Side-chain swaps in a minibinder against a bacterial thioesterase

The target was a thioesterase from Gammaproteobacteria, possibly one domain of a larger protein. The binding site consisted of a strand near its N-terminus and the neighboring helices and loops.

Target sequence: MDHIILNTRVAPEWVDYNGHMNDAEYARVFSYAVDAFWEAIGLDEAARDATGVTTFTLESHICFLAECPEAEPLTVKLAILDRDAKRFHLFFALYRADDTLAATSEQMLMAIDRETHRATAFPEAVASAADRYGHRNPSAWPPQAGRTIGIRRR

Starting minibinder, 93 residues: SNMEVRTTSFFFGKILIIMIQVNYNGEFFTFVKSAKGTPEDFKNPKKLRKAVKEALEIVEDVLGKLVKAGKMTEEELEEVKREVFSFFGLEPD

In silico complex, binder last:
Amino acid sequence: MDHIILNTRVAPEWVDYNGHMNDAEYARVFSYAVDAFWEAIGLDEAARDATGVTTFTLESHICFLAECPEAEPLTVKLAILDRDAKRFHLFFALYRADDTLAATSEQMLMAIDRETHRATAFPEAVASAADRYGHRNPSAWPPQAGRTIGIRRR
Amino acid sequence: SNMEVRTTSFFFGKILIIMIQVNYNGEFFTFVKSAKGTPEDFKNPKKLRKAVKEALEIVEDVLGKLVKAGKMTEEELEEVKREVFSFFGLEPD
Repeated sequence: MDHIILNTRVAPEWVDYNGHMNDAEYARVFSYAVDAFWEAIGLDEAARDATGVTTFTLESHICFLAECPEAEPLTVKLAILDRDAKRFHLFFALYRADDTLAATSEQMLMAIDRETHRATAFPEAVASAADRYGHRNPSAWPPQAGRTIGIRRR
Repeated sequence: SNMEVRTTSFFFGKILIIMIQVNYNGEFFTFVKSAKGTPEDFKNPKKLRKAVKEALEIVEDVLGKLVKAGKMTEEELEEVKREVFSFFGLEPD
């Protein structure tokens, strides 16, 4: 169910003085992955213009798990955790070339009618295209999904 | 073979974003490269060509493996490169 949605490489401008990718740049890469997802399921600019549907990110939760050095090839994989007519619950996993899981992004996204500013359904063709990705049973969700931020105590 | 290449570019602050999307026999590949500079900076063809070539290195890293595995032809990979250069009004190497 995990699908490669984005391929990139750590750009020189993404790294801090230690030569490792800055945390803000992880969020930017995940934003590109969301854009790639919309394009892949047919919710591109033309479709948004034709239907009046846009999207809002309602929540985002990022786990930073490993450093990414300058020039490192990066792959982002997508899993749909859940969806309904108006929302996608997405999970992105960012991998280094050696298959190290470097970061994750759990996101809730909603379709919005641009005119009324209210929640709306995704176009049927878009929802149908997304179904080819399937979605996961909650029992099979990655350990980073559905977590609350907190200090674990013994 | 059924192959579609779509290239998009836009600026985010002083950063050019190049996004290349390849739909190859129903399989969808997306590549992103950022390059520092303003719209005025990228009027310089040498600077633009460098950014495009760097984006195509990412493409080569991924699709080149498909070529080596016999799942894509070398000519198909070169077509991707030509289409991306053409989008930016550049001659390929």

All structures, and all judgments of whether a swap strengthened, weakened or preserved binding, were computed rather than measured.

The binder's third strand paired with the target's strand through backbone hydrogen bonds. Its first two strands faced the target's helical surface, and its second helix lay against the target's Asn7, Thr8 and Arg9. Each trial made one swap in the best design so far.

Trial 1 made F28V, and the binder was predicted to bind about as well as before. Phe28, on the binder's third strand, rested against the target's Ala40, which the smaller valine hardly reached. That contact apparently mattered little at this stage. The starting design was retained.

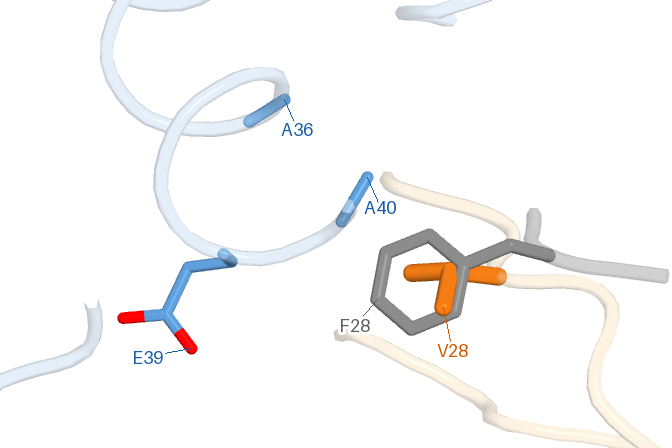
The F28V swap near the target's Ala36, Glu39 and Ala40, with the old side chain in gray, the new one in orange and target residues in blue. Only one of the repeated predictions is pictured each time, with dashes for its possible hydrogen bonds; the text follows the consensus of the predictions, so the two can differ.

In trial 2, R6K seemed to favor complex formation in the model. Arg6, on the binder's first strand, formed salt bridges with the target's Glu39 and Asp44, whereas lysine kept only the one to Asp44. Both side chains complement this acidic patch, and the contacts did not explain the preference for lysine. R6K was carried forward.

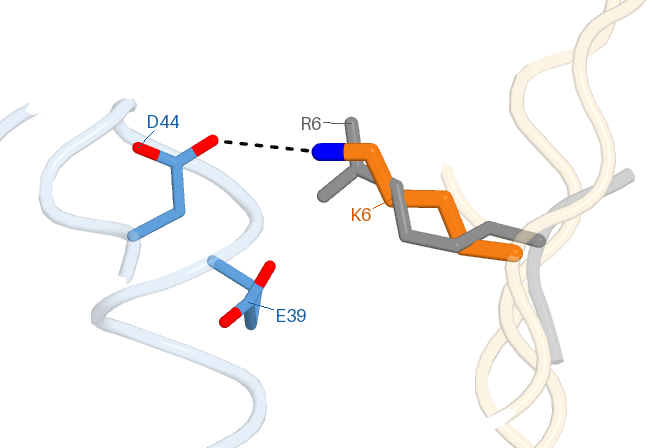
The R6K swap beside the target's Glu39 and Asp44.

The I15H variant of trial 3 showed essentially unchanged predicted binding. Ile15, on the binder's second strand, only grazed the target's Glu13, while histidine settled against it. Closer contact alone was evidently not enough to help, and Ile15 stayed.

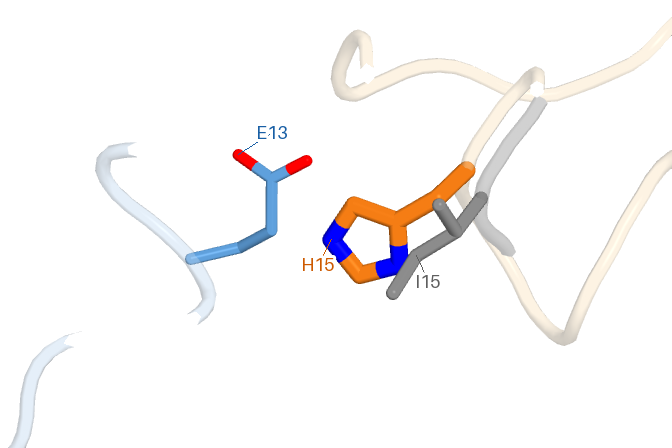
The I15H swap beside the target's Glu13.

With F12E in place in trial 4, the binder was expected to bind better. Phe12, on its first strand, had leaned against the target's Arg28. Glutamate formed a salt bridge with that arginine, and also lay against the target's Tyr32 and hydrogen-bonded to it. A carboxylate can pair with a positive charge and accept a hydrogen bond at once, which probably explained the gain. F12E was kept alongside R6K.

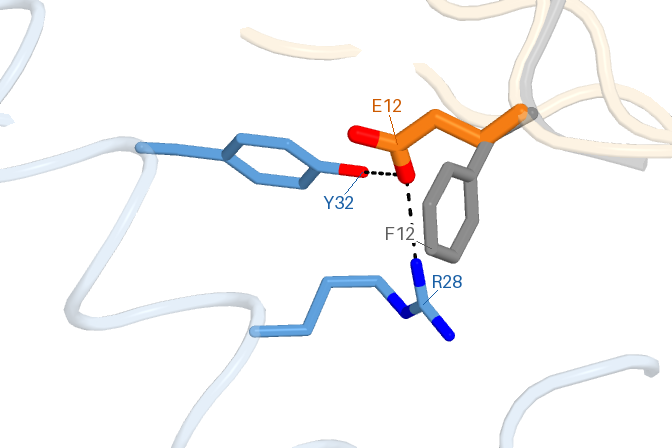
The F12E swap with the target's Arg28 and Tyr32.

In trial 5, V32Y was predicted to strongly disfavor complex formation relative to the best design so far. The binder's Val32, on the third strand, sat against the target's Leu6 and Tyr32, while its backbone hydrogen-bonded to Asn7 and Thr8. The new tyrosine kept those bonds but left Leu6 and pressed on the target's Thr8 and Trp14, and the binder's Ser34 lost its packing against Trp14. The ring was probably too bulky for this space, and the swap was dropped.

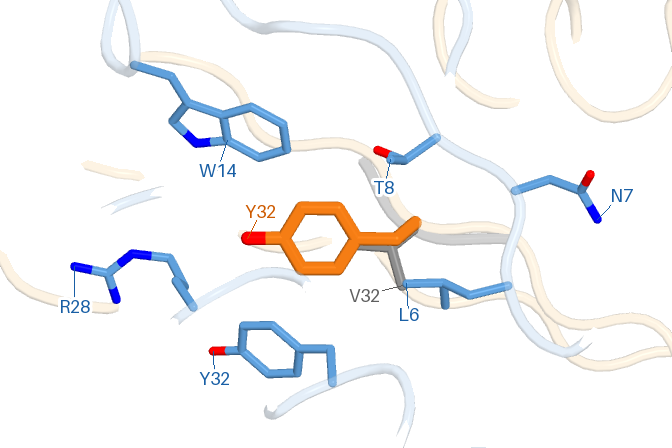
The V32Y swap among the target's Leu6, Asn7, Thr8, Trp14 and Tyr32.

Trial 6 tested F31Q, which showed poorer predicted binding. Phe31, on the binder's third strand, lay against the target's Asn7, but glutamine scarcely met it. A flat ring may cover an asparagine better than a flexible polar chain does, even though asparagine is itself polar. Phe31 was retained.

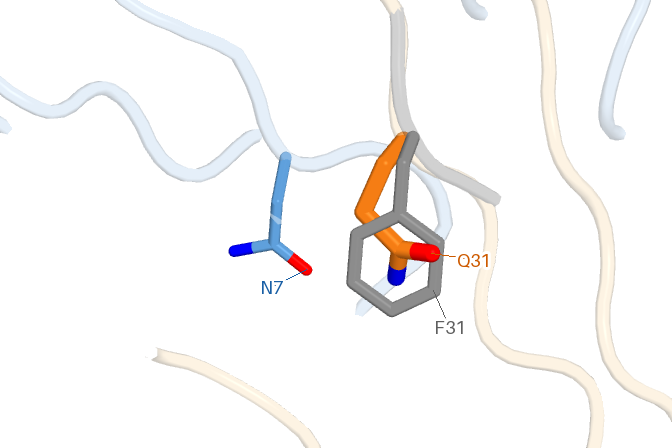
The F31Q swap beside the target's Asn7.

Trial 7 made E12W, and the binder was predicted to bind far worse. Tryptophan rested on the target's Arg28, much as the original phenylalanine had, but gave up glutamate's salt bridge and its contacts with the target's Tyr32. Both aromatic residues thus ranked below glutamate, suggesting that charge and hydrogen bonding mattered more here than surface area. The binder kept Glu12.

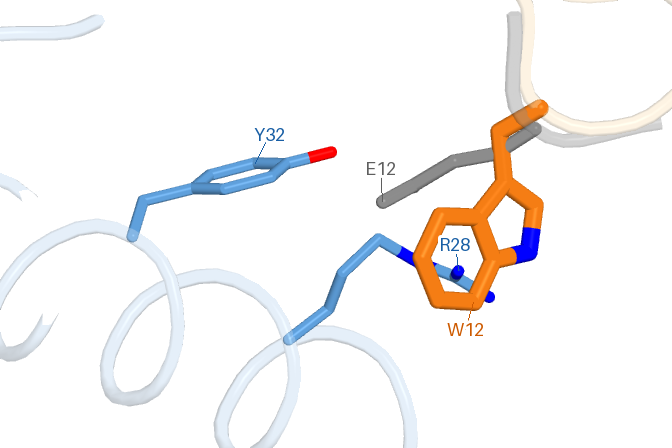
The E12W swap with the target's Arg28 and Tyr32.

In trial 8, Q21F seemed to strongly favor complex formation in the model. At this position on the binder's second strand, both glutamine and phenylalanine contacted the target's Glu39. The new contacts arose elsewhere: the binder's Lys6 came against Glu39, and its Thr30 gained hydrogen bonds to the target's Asn7 and the backbone of Ile5. The rigid ring may have helped seat the sheet against the target, an indirect effect. Q21F joined the best design so far.

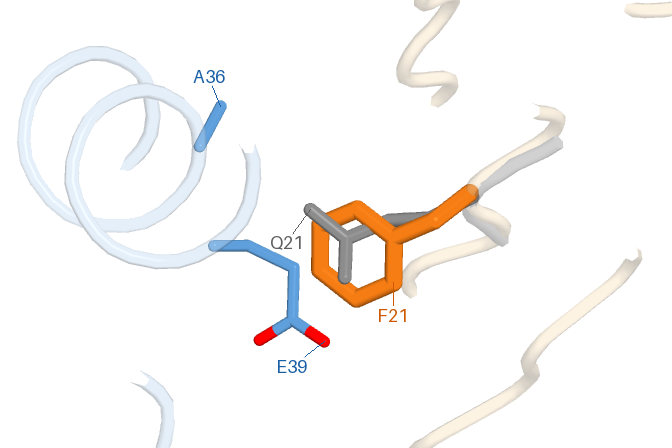
The Q21F swap near the target's Ala36 and Glu39.

The T30E variant of trial 9 showed much poorer predicted binding. Thr30, on the binder's third strand, was tucked against the target's Leu6 and Ala36. Glutamate preserved these contacts and the strand pairing, and touched the target's Ile5, but lost the hydrogen bond to that residue's backbone. The likely cost was placing a longer, charged side chain among nonpolar residues. The swap was dropped.

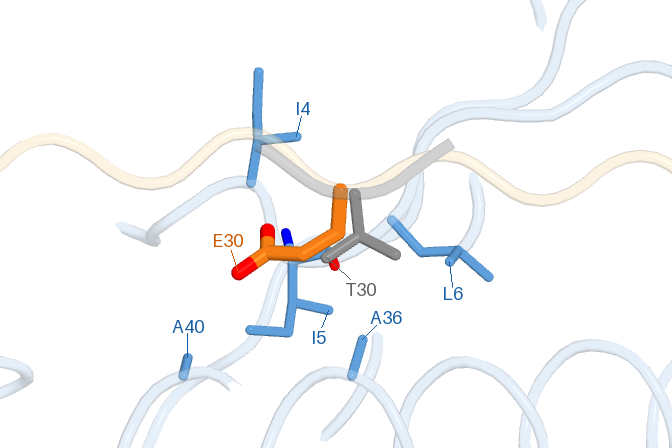
The T30E swap among the target's Ile5, Leu6, Ala36 and Ala40.

With K36Q in place in trial 10, the binder was expected to bind about the same. Lys36, on its third strand, only brushed the target's Glu13, whereas glutamine bonded to it through the main chain. The binder's Ser34 gained a hydrogen bond to the target's Trp14, while its Thr30 lost the one to Ile5. These small changes may have cancelled out, and Lys36 stayed.

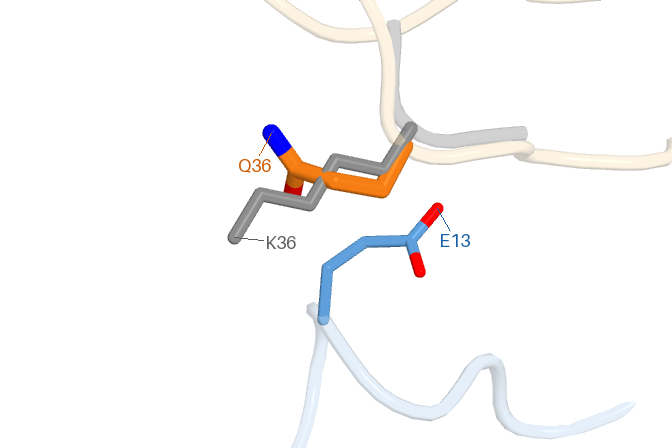
The K36Q swap beside the target's Glu13.

In trial 11, F31N was predicted to strongly disfavor complex formation. Like glutamine earlier, asparagine hardly reached the target's Asn7. The binder's Thr30 also lost hydrogen bonds to the target's Ile5 and Asn7, and a new contact between the binder's Met19 and the target's Tyr32 did not compensate. Both amide variants pointed to a need for the ring's broad surface, and Phe31 remained.

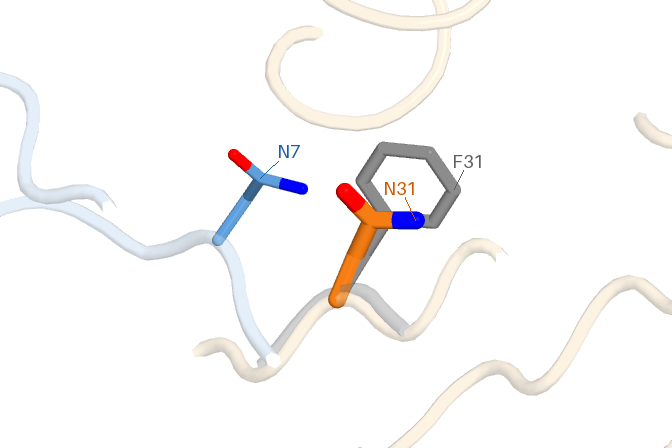
The F31N swap beside the target's Asn7.

Trial 12 tested V32P, which showed much poorer computed binding. Proline still touched the target's Leu6, Thr8 and Tyr32, but the backbone hydrogen bond from this position to Asn7 disappeared. The binder's Lys6, Glu12 and Thr30 lost contacts too. Proline has no backbone NH to donate, so it probably disrupted the pairing of the strands. The binder kept Val32.

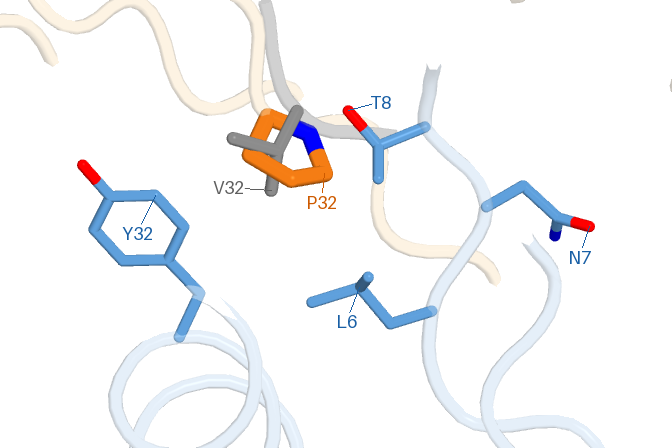
The V32P swap among the target's Leu6, Asn7, Thr8 and Tyr32.

Trial 13 made T30A, and the binder was predicted to bind better. Alanine gave up threonine's hydrogen bond to the target's Ile5 and its contact with Ala36, but still touched Leu6 and kept the backbone bonds to Asn7. Meanwhile the binder's Met19 reached the target's Tyr32 and Asp35, and its Phe28 reached Ile5. A smaller side chain may have let the surrounding surfaces fit together more closely. T30A was carried forward.

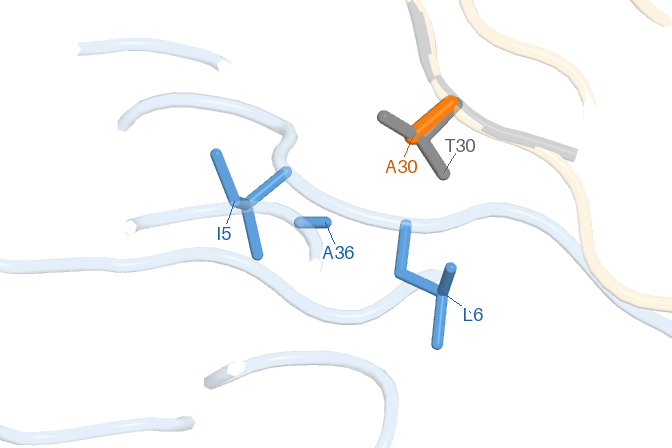
The T30A swap near the target's Ile5, Leu6 and Ala36.

In trial 14, S34K seemed to disfavor complex formation in the model. Ser34, on the binder's third strand, hydrogen-bonded to the target's Glu13 and lay against Trp14. Lysine kept the Trp14 contact, touched the target's Tyr32 and formed a salt bridge with Glu25, but brought its charge close to the target's Arg28. Hydrogen bonds to Glu13 were lost from both this position and the binder's Ala35. Repulsion and the missing bonds probably outweighed the salt bridge, and Ser34 stayed.

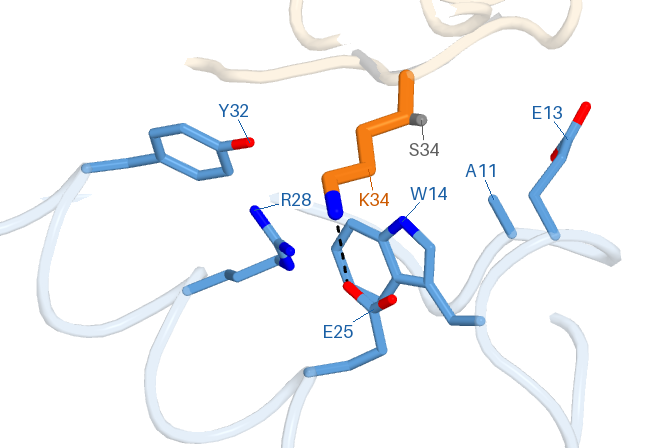
The S34K swap among the target's Glu13, Trp14, Glu25, Arg28 and Tyr32.

The A30Y variant of trial 15 showed much poorer predicted binding. Tyrosine added contacts with the target's Ile5, Ala36, Glu39 and Ala40, including a hydrogen bond to the Ala40 backbone. However, the binder's Lys6 lost its packing against Glu39 and its salt bridge to Asp44, and its Met19 left the target's Tyr32. The ring probably acted as a wedge, consistent with alanine ranking above threonine, and threonine above glutamate. Ala30 was retained.

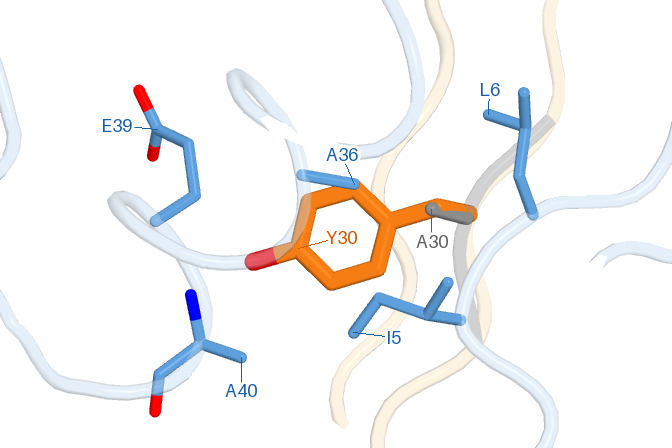
The A30Y swap among the target's Ile5, Leu6, Ala36, Glu39 and Ala40.

With E57Y in place in trial 16, the binder was expected to bind about equally well. Glu57, on its second helix, formed a salt bridge with the target's Arg9, and tyrosine lay against that arginine instead. Aromatic rings can interact favorably with arginine, so one contact may have replaced the other. The swap was not kept.

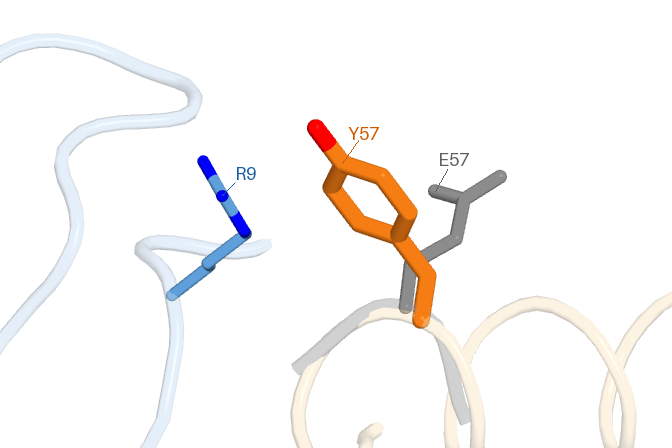
The E57Y swap beside the target's Arg9.

The best design overall was R6K+F12E+Q21F+T30A. It was predicted to bind far better than the starting design, and its interface was modelled with confidence.

Final sequence: SNMEVKTTSFFEGKILIIMIFVNYNGEFFAFVKSAKGTPEDFKNPKKLRKAVKEALEIVEDVLGKLVKAGKMTEEELEEVKREVFSFFGLEPD

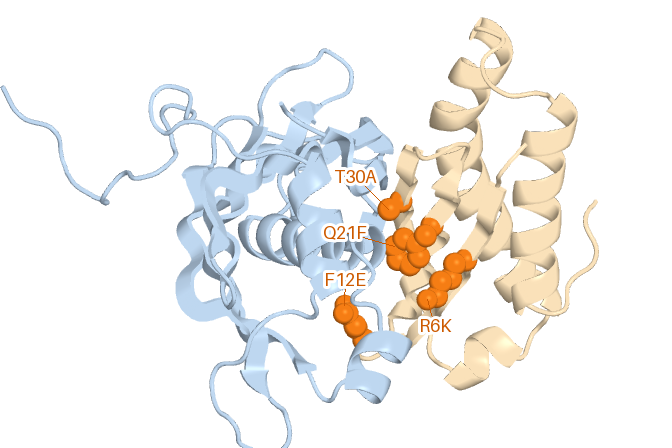
The final complex, with the target in pale blue, the binder in pale orange and the side chains that differ from the start as orange spheres.

Taken together, the predictions favored a binder whose third strand paired with the target's Asn7 through the backbone at positions 30 and 32. Along that strand they preferred a small alanine at 30, a phenylalanine ring at 31, a compact valine at 32 and a serine at 34 that could bond to the target's Glu13. On the neighboring strands they favored lysine at 6 facing the target's Glu39 and Asp44, glutamate at 12 facing Arg28 and Tyr32, and phenylalanine at 21 over Ala36 and Glu39.

Binder positions 15, 28, 36 and 57 each tolerated the one alternative tried. The predictions argued against bulk or negative charge at 30, polar amides at 31, tyrosine or proline at 32, lysine at 34 and aromatic rings at 12. They also suggested judging each side chain by its effect on its neighbors, since extra contacts at one position could cost others across the interface.